# Mutating an antibody against Streptomyces cytochrome c oxidase subunit I

A helical glutamate sat ringed by antibody hydrogen bonds in the starting model of this complex. It belonged to the target, cytochrome c oxidase subunit I from Streptomyces, whose sequence here may cover just one domain. All structures and binding effects below were computed, so read them as predictions rather than measurements.

Target: MQAEREQAQREAEALCARLPWLTTGQAEDLTRHYTEQRLGLTRQALQAFADRAGRLRGEYEARYADLRRTLLRRHAVWACLLLASSIGVSTGATWLTR

Starting antibody Fv: VH: QVQLTESGPGLVAPSQSLSITCTVSGFSLTDYYVHWVRQPPGKGLEWLVVIWTGGTAYYNSALKSRLSISKDNSKSQVFLKMNSLQTDDTAMYYCARLYPENYWGQGTTLTVSS VL: DIELTQSPATLSVTPGDSVSLSCRASQSVGNYLHWYQQKSHESPRLLIKYASTLESGIPSRFSGSGSGTDFTLSINSVETEDFGMYFCQQVFTRLETFGGGTKLEIK

Co-folded model of the target and the binder:
Amino acid sequence: MQAEREQAQREAEALCARLPWLTTGQAEDLTRHYTEQRLGLTRQALQAFADRAGRLRGEYEARYADLRRTLLRRHAVWACLLLASSIGVSTGATWLTR
Amino acid sequence: QVQLTESGPGLVAPSQSLSITCTVSGFSLTDYYVHWVRQPPGKGLEWLVVIWTGGTAYYNSALKSRLSISKDNSKSQVFLKMNSLQTDDTAMYYCARLYPENYWGQGTTLTVSS
Amino acid sequence: DIELTQSPATLSVTPGDSVSLSCRASQSVGNYLHWYQQKSHESPRLLIKYASTLESGIPSRFSGSGSGTDFTLSINSVETEDFGMYFCQQVFTRLETFGGGTKLEIK
């Protein structure tokens, strides 16, 4: 941010060199307004990036939660199937011995 | 509160170089331009130089070959250097912020004498 | 460079008098002219900016007029605190300049 400010000031000063009829006070005002505008645009871009990154994180977190739920459901189904199979085998063996 | 304070060597021999420092407080050198102005004893004000926020400088035409200005934004200091001093360079040296509000330092006296 | 010529060099007055100080520029500076007061052993003090605008905190007895090349600082009913030096400054060009000054002194 400090380096960006200094770059904006150098840009404005180069512009003012090409406009030699501007007084020192007018050049000072121009530099201030240009720098503020330039930093405002950078801030807007960074905010848009942060918003986009936040949405992306939210999407990944939602997909991860969804996947986790899916995997847990699959393991629960297999665990129930294995348990039911074990009971059926045990019940059948007990019945046959009689 | 805005303050500017000059400091320099006080007495310098002819043909030597002047280096004076303006230390500012209450504002940032990244936001405002700083000027140097001198005043020989009993005489009027003579504008010397301005340094802009990005480092661009404009110098008094008659003194341009002998003057240089620089600053250190992080130390809040502006440096004025003048080479090949003569006795007629004896003066009070002021740094000032002249826009949008007008603030002057108290000045520092330079005497050029053998 | 733009040269500023102030007249008179010295003006001797009694408190209560009204006076006018002149500043003439070697070429037009529009209204980009400021007036300063400097008392003995003090830094300059801005009085009038842009030829006619009174700086905040400056008594209303001070006024400025003129544009282009001829400028006047007027003091209505001079007070004892007003004695000292008065300078004009052009800020039209980036190579700013000051006038030679007018000394306002007690008669």

H: and L: mark the antibody's heavy and light chains, each numbered sequentially, and residues without a prefix belong to the target. The glutamate, E13, lay in a site formed by two helical stretches and the loop between them. Each candidate was built on and compared with the reference, the best design up to that point.

## Candidate 1: L:R94S

L:R94S was predicted to destabilize the complex severely. In CDR-L3, the arginine had hydrogen-bonded to the backbone of C16, L19 and L22, where the target's helix gives way to the loop. Such turns often expose carbonyl oxygens that suit arginine's long, positive side chain. Serine was probably too short to substitute, though the model found no reliable binding mode to inspect.

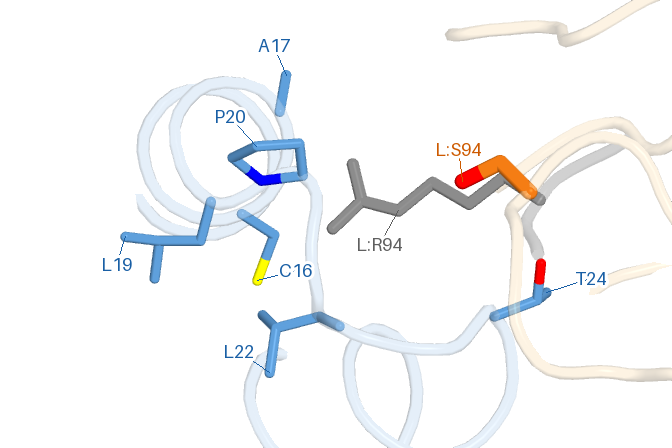
L:R94S near C16, L19 and L22, with the old side chain in gray, the new one in orange and target residues in blue. In every panel, a dashed line is a polar contact in that particular model; the description keeps to bonds found in a majority of the models.

## Candidate 2: H:D31N

With H:D31N, expected affinity stayed about level. This CDR-H1 residue gave up its charge and its salt bridge to R5 but kept its backbone hydrogen bond to R32, while H:T56 stopped packing against E13. The salt bridge apparently contributed little, as is common for exposed charge pairs. The reference was unchanged.

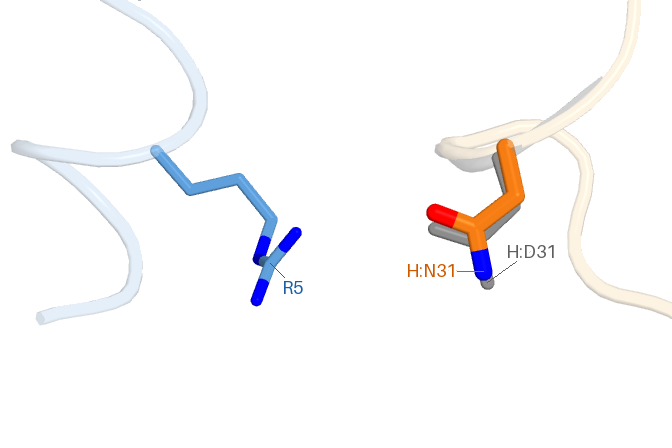
H:D31N beside the target's R5.

## Candidate 3: H:G54S

H:G54S was expected to enhance affinity, and it became the reference. Glycine in CDR-H2 had bonded to E13 through its backbone alone. Serine kept that bond, added another to E13 and packed against R10, plausibly because a small hydroxyl fits well beside a carboxylate.

The surroundings also adjusted. H:Y33 traded its hydrogen bonds to the backbone of A27 and E28 for bonding and packing with E13, and H:T56 lost its backbone bond to E13.

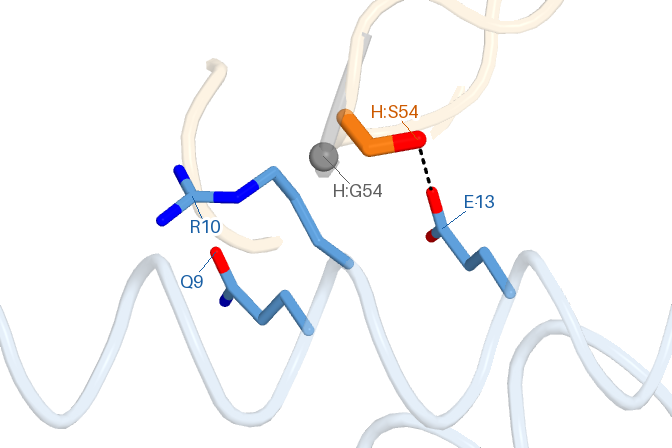
H:G54S with Q9, R10 and E13.

## Candidate 4: L:R94V

A large drop in affinity was expected from L:R94V. In the reference, the arginine bonded to the backbone of C16, L19 and L22 and also rested against P20. Valine has no side-chain donor to offer, which may be why this candidate could not be placed with confidence.

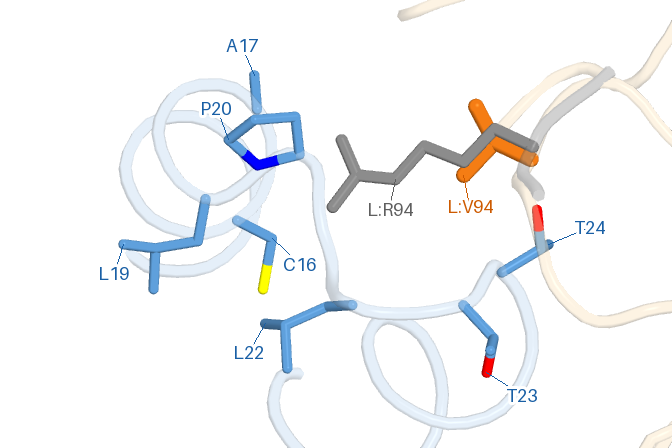
L:R94V, overlaid on the reference pose, near C16, L19, P20 and L22.

## Candidate 5: H:S54A and L:R94L

Together, H:S54A and L:R94L were predicted to destabilize the complex greatly. Alanine removed the hydroxyl next to E13, and leucine removed the group that had bonded to the target's loop. No dependable arrangement emerged, and this candidate alone could not divide the loss between the two.

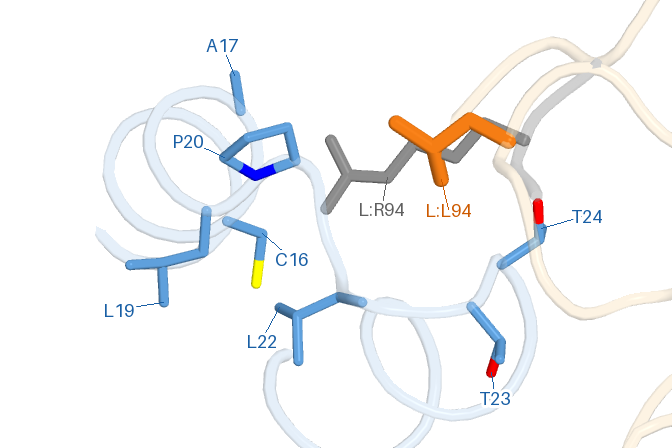
L:R94L with C16, L19, P20 and L22.

## Candidate 6: H:T53M

The model predicted that H:T53M would stabilize the complex. Threonine in CDR-H2 had bonded to E13 through both side chain and backbone. Methionine retained the backbone bond and stretched out to pack against Q9, T31 and R32. A flexible, nonpolar chain touching both helices seemed to be worth more than the lost hydroxyl. This became the reference, carrying H:G54S with it.

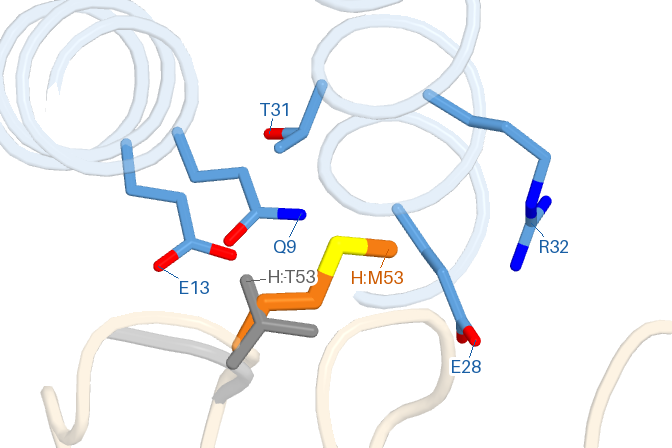
H:T53M among Q9, E13, T31 and R32.

## Candidate 7: H:Y32L

H:Y32L was expected to reduce affinity sharply. The tyrosine in CDR-H1 had only grazed E28 and R32, yet the leucine variant had no convincing placement on the target. Such faint contacts did not explain the result. Perhaps the ring helped hold the antibody's own loop in shape.

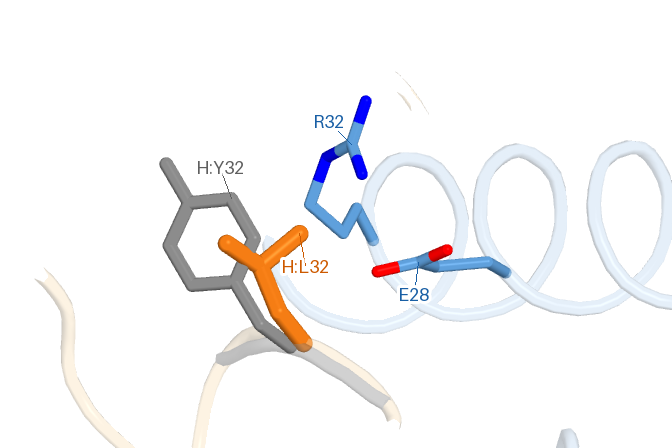
H:Y32L near E28 and R32.

## Candidate 8: L:R94L

On its own, L:R94L was predicted to be strongly destabilizing. Leucine packed against T24, but the bonds to C16, L19 and L22 and the contact with P20 were gone, and H:Y99 lost its hydrogen bond to D29. As with serine and valine, the likely problem was that nothing replaced arginine's long-reaching donors.

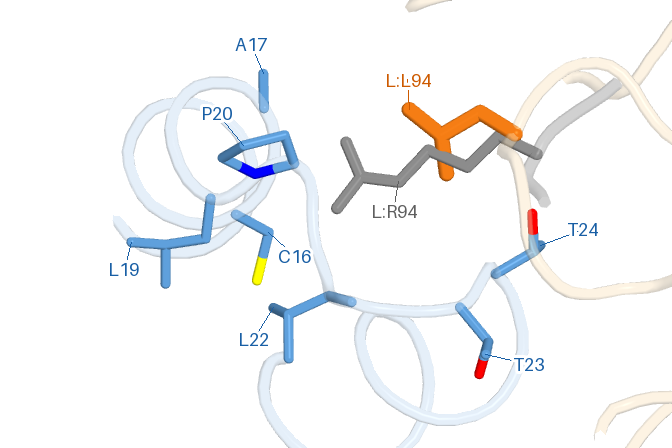
L:R94L with C16, L19, L22 and T24.

## Candidate 9: H:Y33L

Affinity was expected to fall steeply with H:Y33L. This CDR-H1 tyrosine had spanned the site, packing against E13, T24 and E28, hydrogen-bonding to E13 and using its backbone to bond to E28. Leucine offered neither a flat ring nor a hydroxyl, which probably mattered, although its own position remained uncertain.

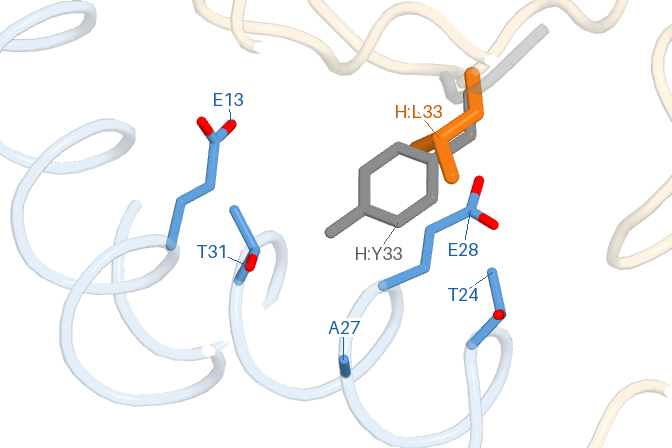
H:Y33L amid E13, T24, A27 and E28.

## Candidate 10: H:Y32F

H:Y32F left the predicted stability essentially unchanged, and the reference stood. Phenylalanine brushed E28 and R32 just as tyrosine had. Set beside the leucine result, this suggested that the aromatic ring mattered here and the hydroxyl was dispensable.

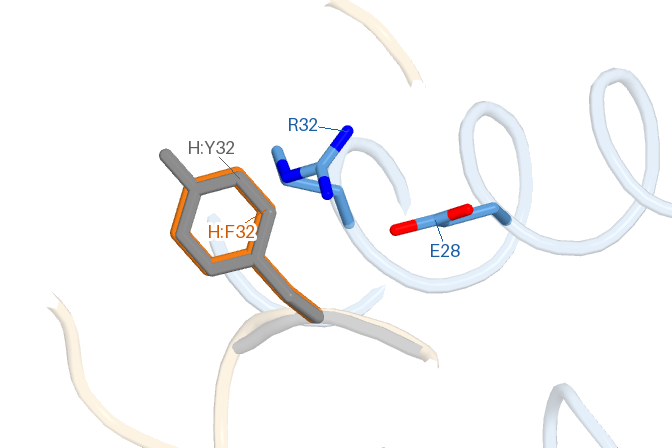
H:Y32F next to E28 and R32.

## Candidate 11: H:Y33N and H:Y58L

Combining H:Y33N with H:Y58L was expected to reduce affinity substantially. Asparagine can form hydrogen bonds but lacks the reach and surface that tyrosine had presented to E13, T24 and E28. H:Y58, in CDR-H2, had hardly met A17. That made H:Y33N the likelier cause, but the mutations were not separated and no trustworthy complex was modeled.

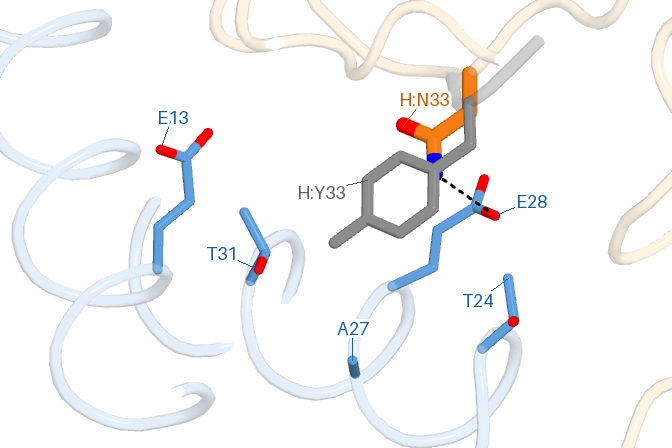
H:Y33N with E13, T24 and E28.

## Candidate 12: H:S54D and L:F92L

Major destabilization was predicted for H:S54D with L:F92L. Aspartate put a negative charge where serine had bonded to E13, inviting repulsion despite the nearby R10. Leucine replaced a CDR-L3 ring that only skimmed T23. With the binding mode unresolved, either mutation could have contributed.

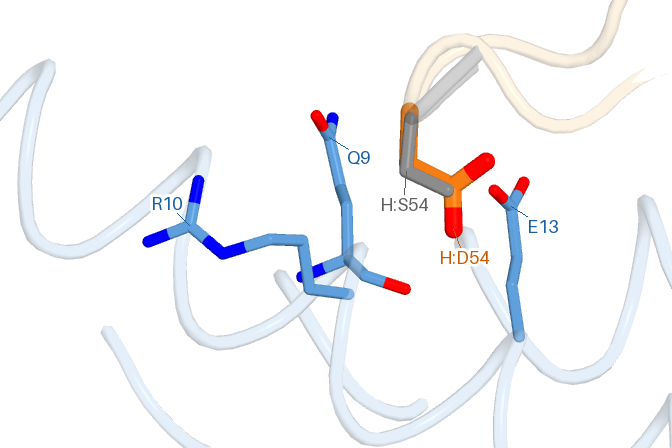
H:S54D, overlaid on the reference pose, near Q9, R10 and E13.

## Candidate 13: H:Y33K and L:F92N

H:Y33K plus L:F92N was expected to reduce affinity by a wide margin, and the model could not settle on an arrangement. Lysine might seem a natural partner for E13 and E28, but its slender chain would poorly reproduce tyrosine's packing. The simultaneous loss of the L:F92 ring near T23 left that explanation tentative.

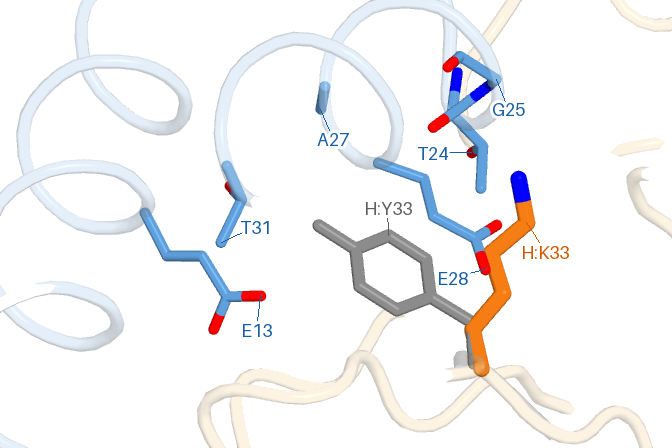
H:Y33K, overlaid on the reference pose, with E13, T24 and E28.

## Candidate 14: H:W52K and L:F92N

The pairing of H:W52K and L:F92N was predicted to destabilize the complex heavily. Tryptophan in CDR-H2 had covered E13, C16 and A27, whereas lysine packed only against E13. H:Y33 lost its hold on E13, as did the H:M53 backbone, while H:M53 gained packing with E28 and H:T56 a bond to E13.

L:N92 stayed at the fringe of T23. The contacts therefore pointed toward the missing tryptophan, without isolating its effect.

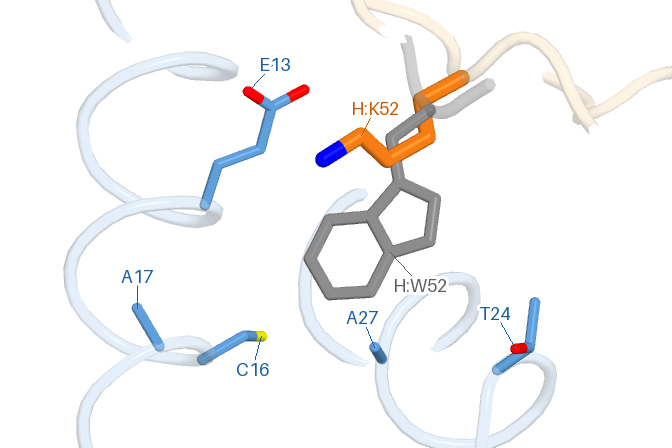
H:W52K with E13, C16 and A27.

## Candidate 15: H:Y99R

No appreciable change in affinity was expected from H:Y99R, so it was not carried forward. The CDR-H3 tyrosine had packed against G25, E28 and D29 and bonded to D29. Arginine made only glancing contact with T24, G25 and E28, while H:D31 picked up a bond to Q9. That bond, or general attraction to the acidic patch, may have offset the lost contacts.

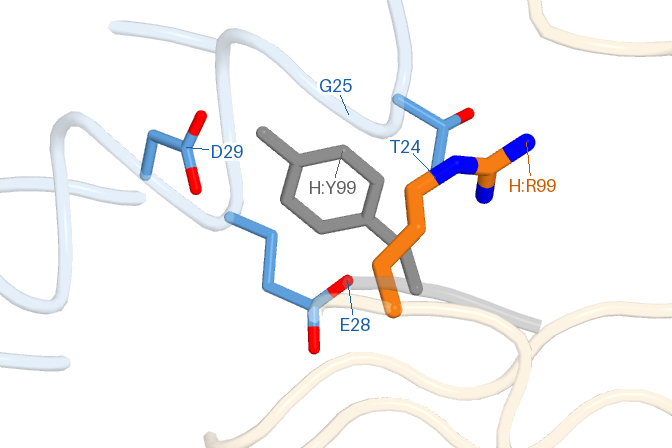
H:Y99R near T24, G25, E28 and D29.

## Candidate 16: H:T30S and H:Y99H

H:T30S and H:Y99H were jointly expected to enhance affinity, and both entered the reference. Serine in CDR-H1 preserved the backbone bond to Q9. Histidine, a smaller polar ring, kept tyrosine's packing against G25, E28 and D29 and its bond to D29. Meanwhile H:D31 exchanged its R5 salt bridge for a hydrogen bond to Q9. These similar contacts did not clearly explain the gain, and neither mutation could be credited alone.

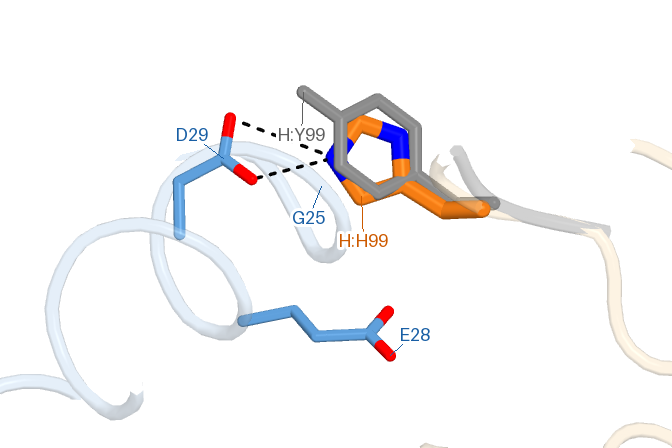
H:Y99H with G25, E28 and D29.

## The final design

Candidate 16 was the best overall, combining H:T30S, H:T53M, H:G54S and H:Y99H. It was predicted to form a far more stable complex than the starting antibody, with moderate confidence in the modeled interface.

Final Fv: VH: QVQLTESGPGLVAPSQSLSITCTVSGFSLSDYYVHWVRQPPGKGLEWLVVIWMSGTAYYNSALKSRLSISKDNSKSQVFLKMNSLQTDDTAMYYCARLHPENYWGQGTTLTVSS VL: DIELTQSPATLSVTPGDSVSLSCRASQSVGNYLHWYQQKSHESPRLLIKYASTLESGIPSRFSGSGSGTDFTLSINSVETEDFGMYFCQQVFTRLETFGGGTKLEIK

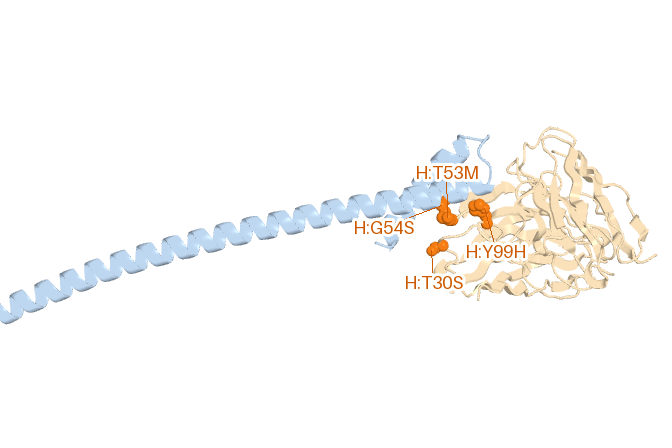
The final complex, with the target in pale blue, the antibody in pale orange and the mutated side chains as orange spheres.

## What this target wants from a binder

The predictions favored surrounding E13 with neutral hydrogen-bond donors and broad packing surfaces. That meant tyrosine at H:33, tryptophan at H:52 and a small hydroxyl at H:54, with methionine at H:53 reaching Q9 and T31. At the target's loop, they favored arginine at L:94 to bond with the backbone of C16, L19 and L22.

The edges looked more flexible. H:32 accepted either aromatic ring tried, and the salt bridge from H:31 to R5 appeared optional. H:99 tolerated tyrosine, arginine or histidine near E28 and D29, with histidine appearing in the best design alongside serine at H:30.

The clearest things to avoid, by these predictions, were short or nonpolar side chains at L:94 and leucine at H:32 or H:33. Asparagine or lysine at H:33, lysine at H:52, aspartate at H:54 and replacements of L:F92 also looked risky, though they were tested only in paired mutations.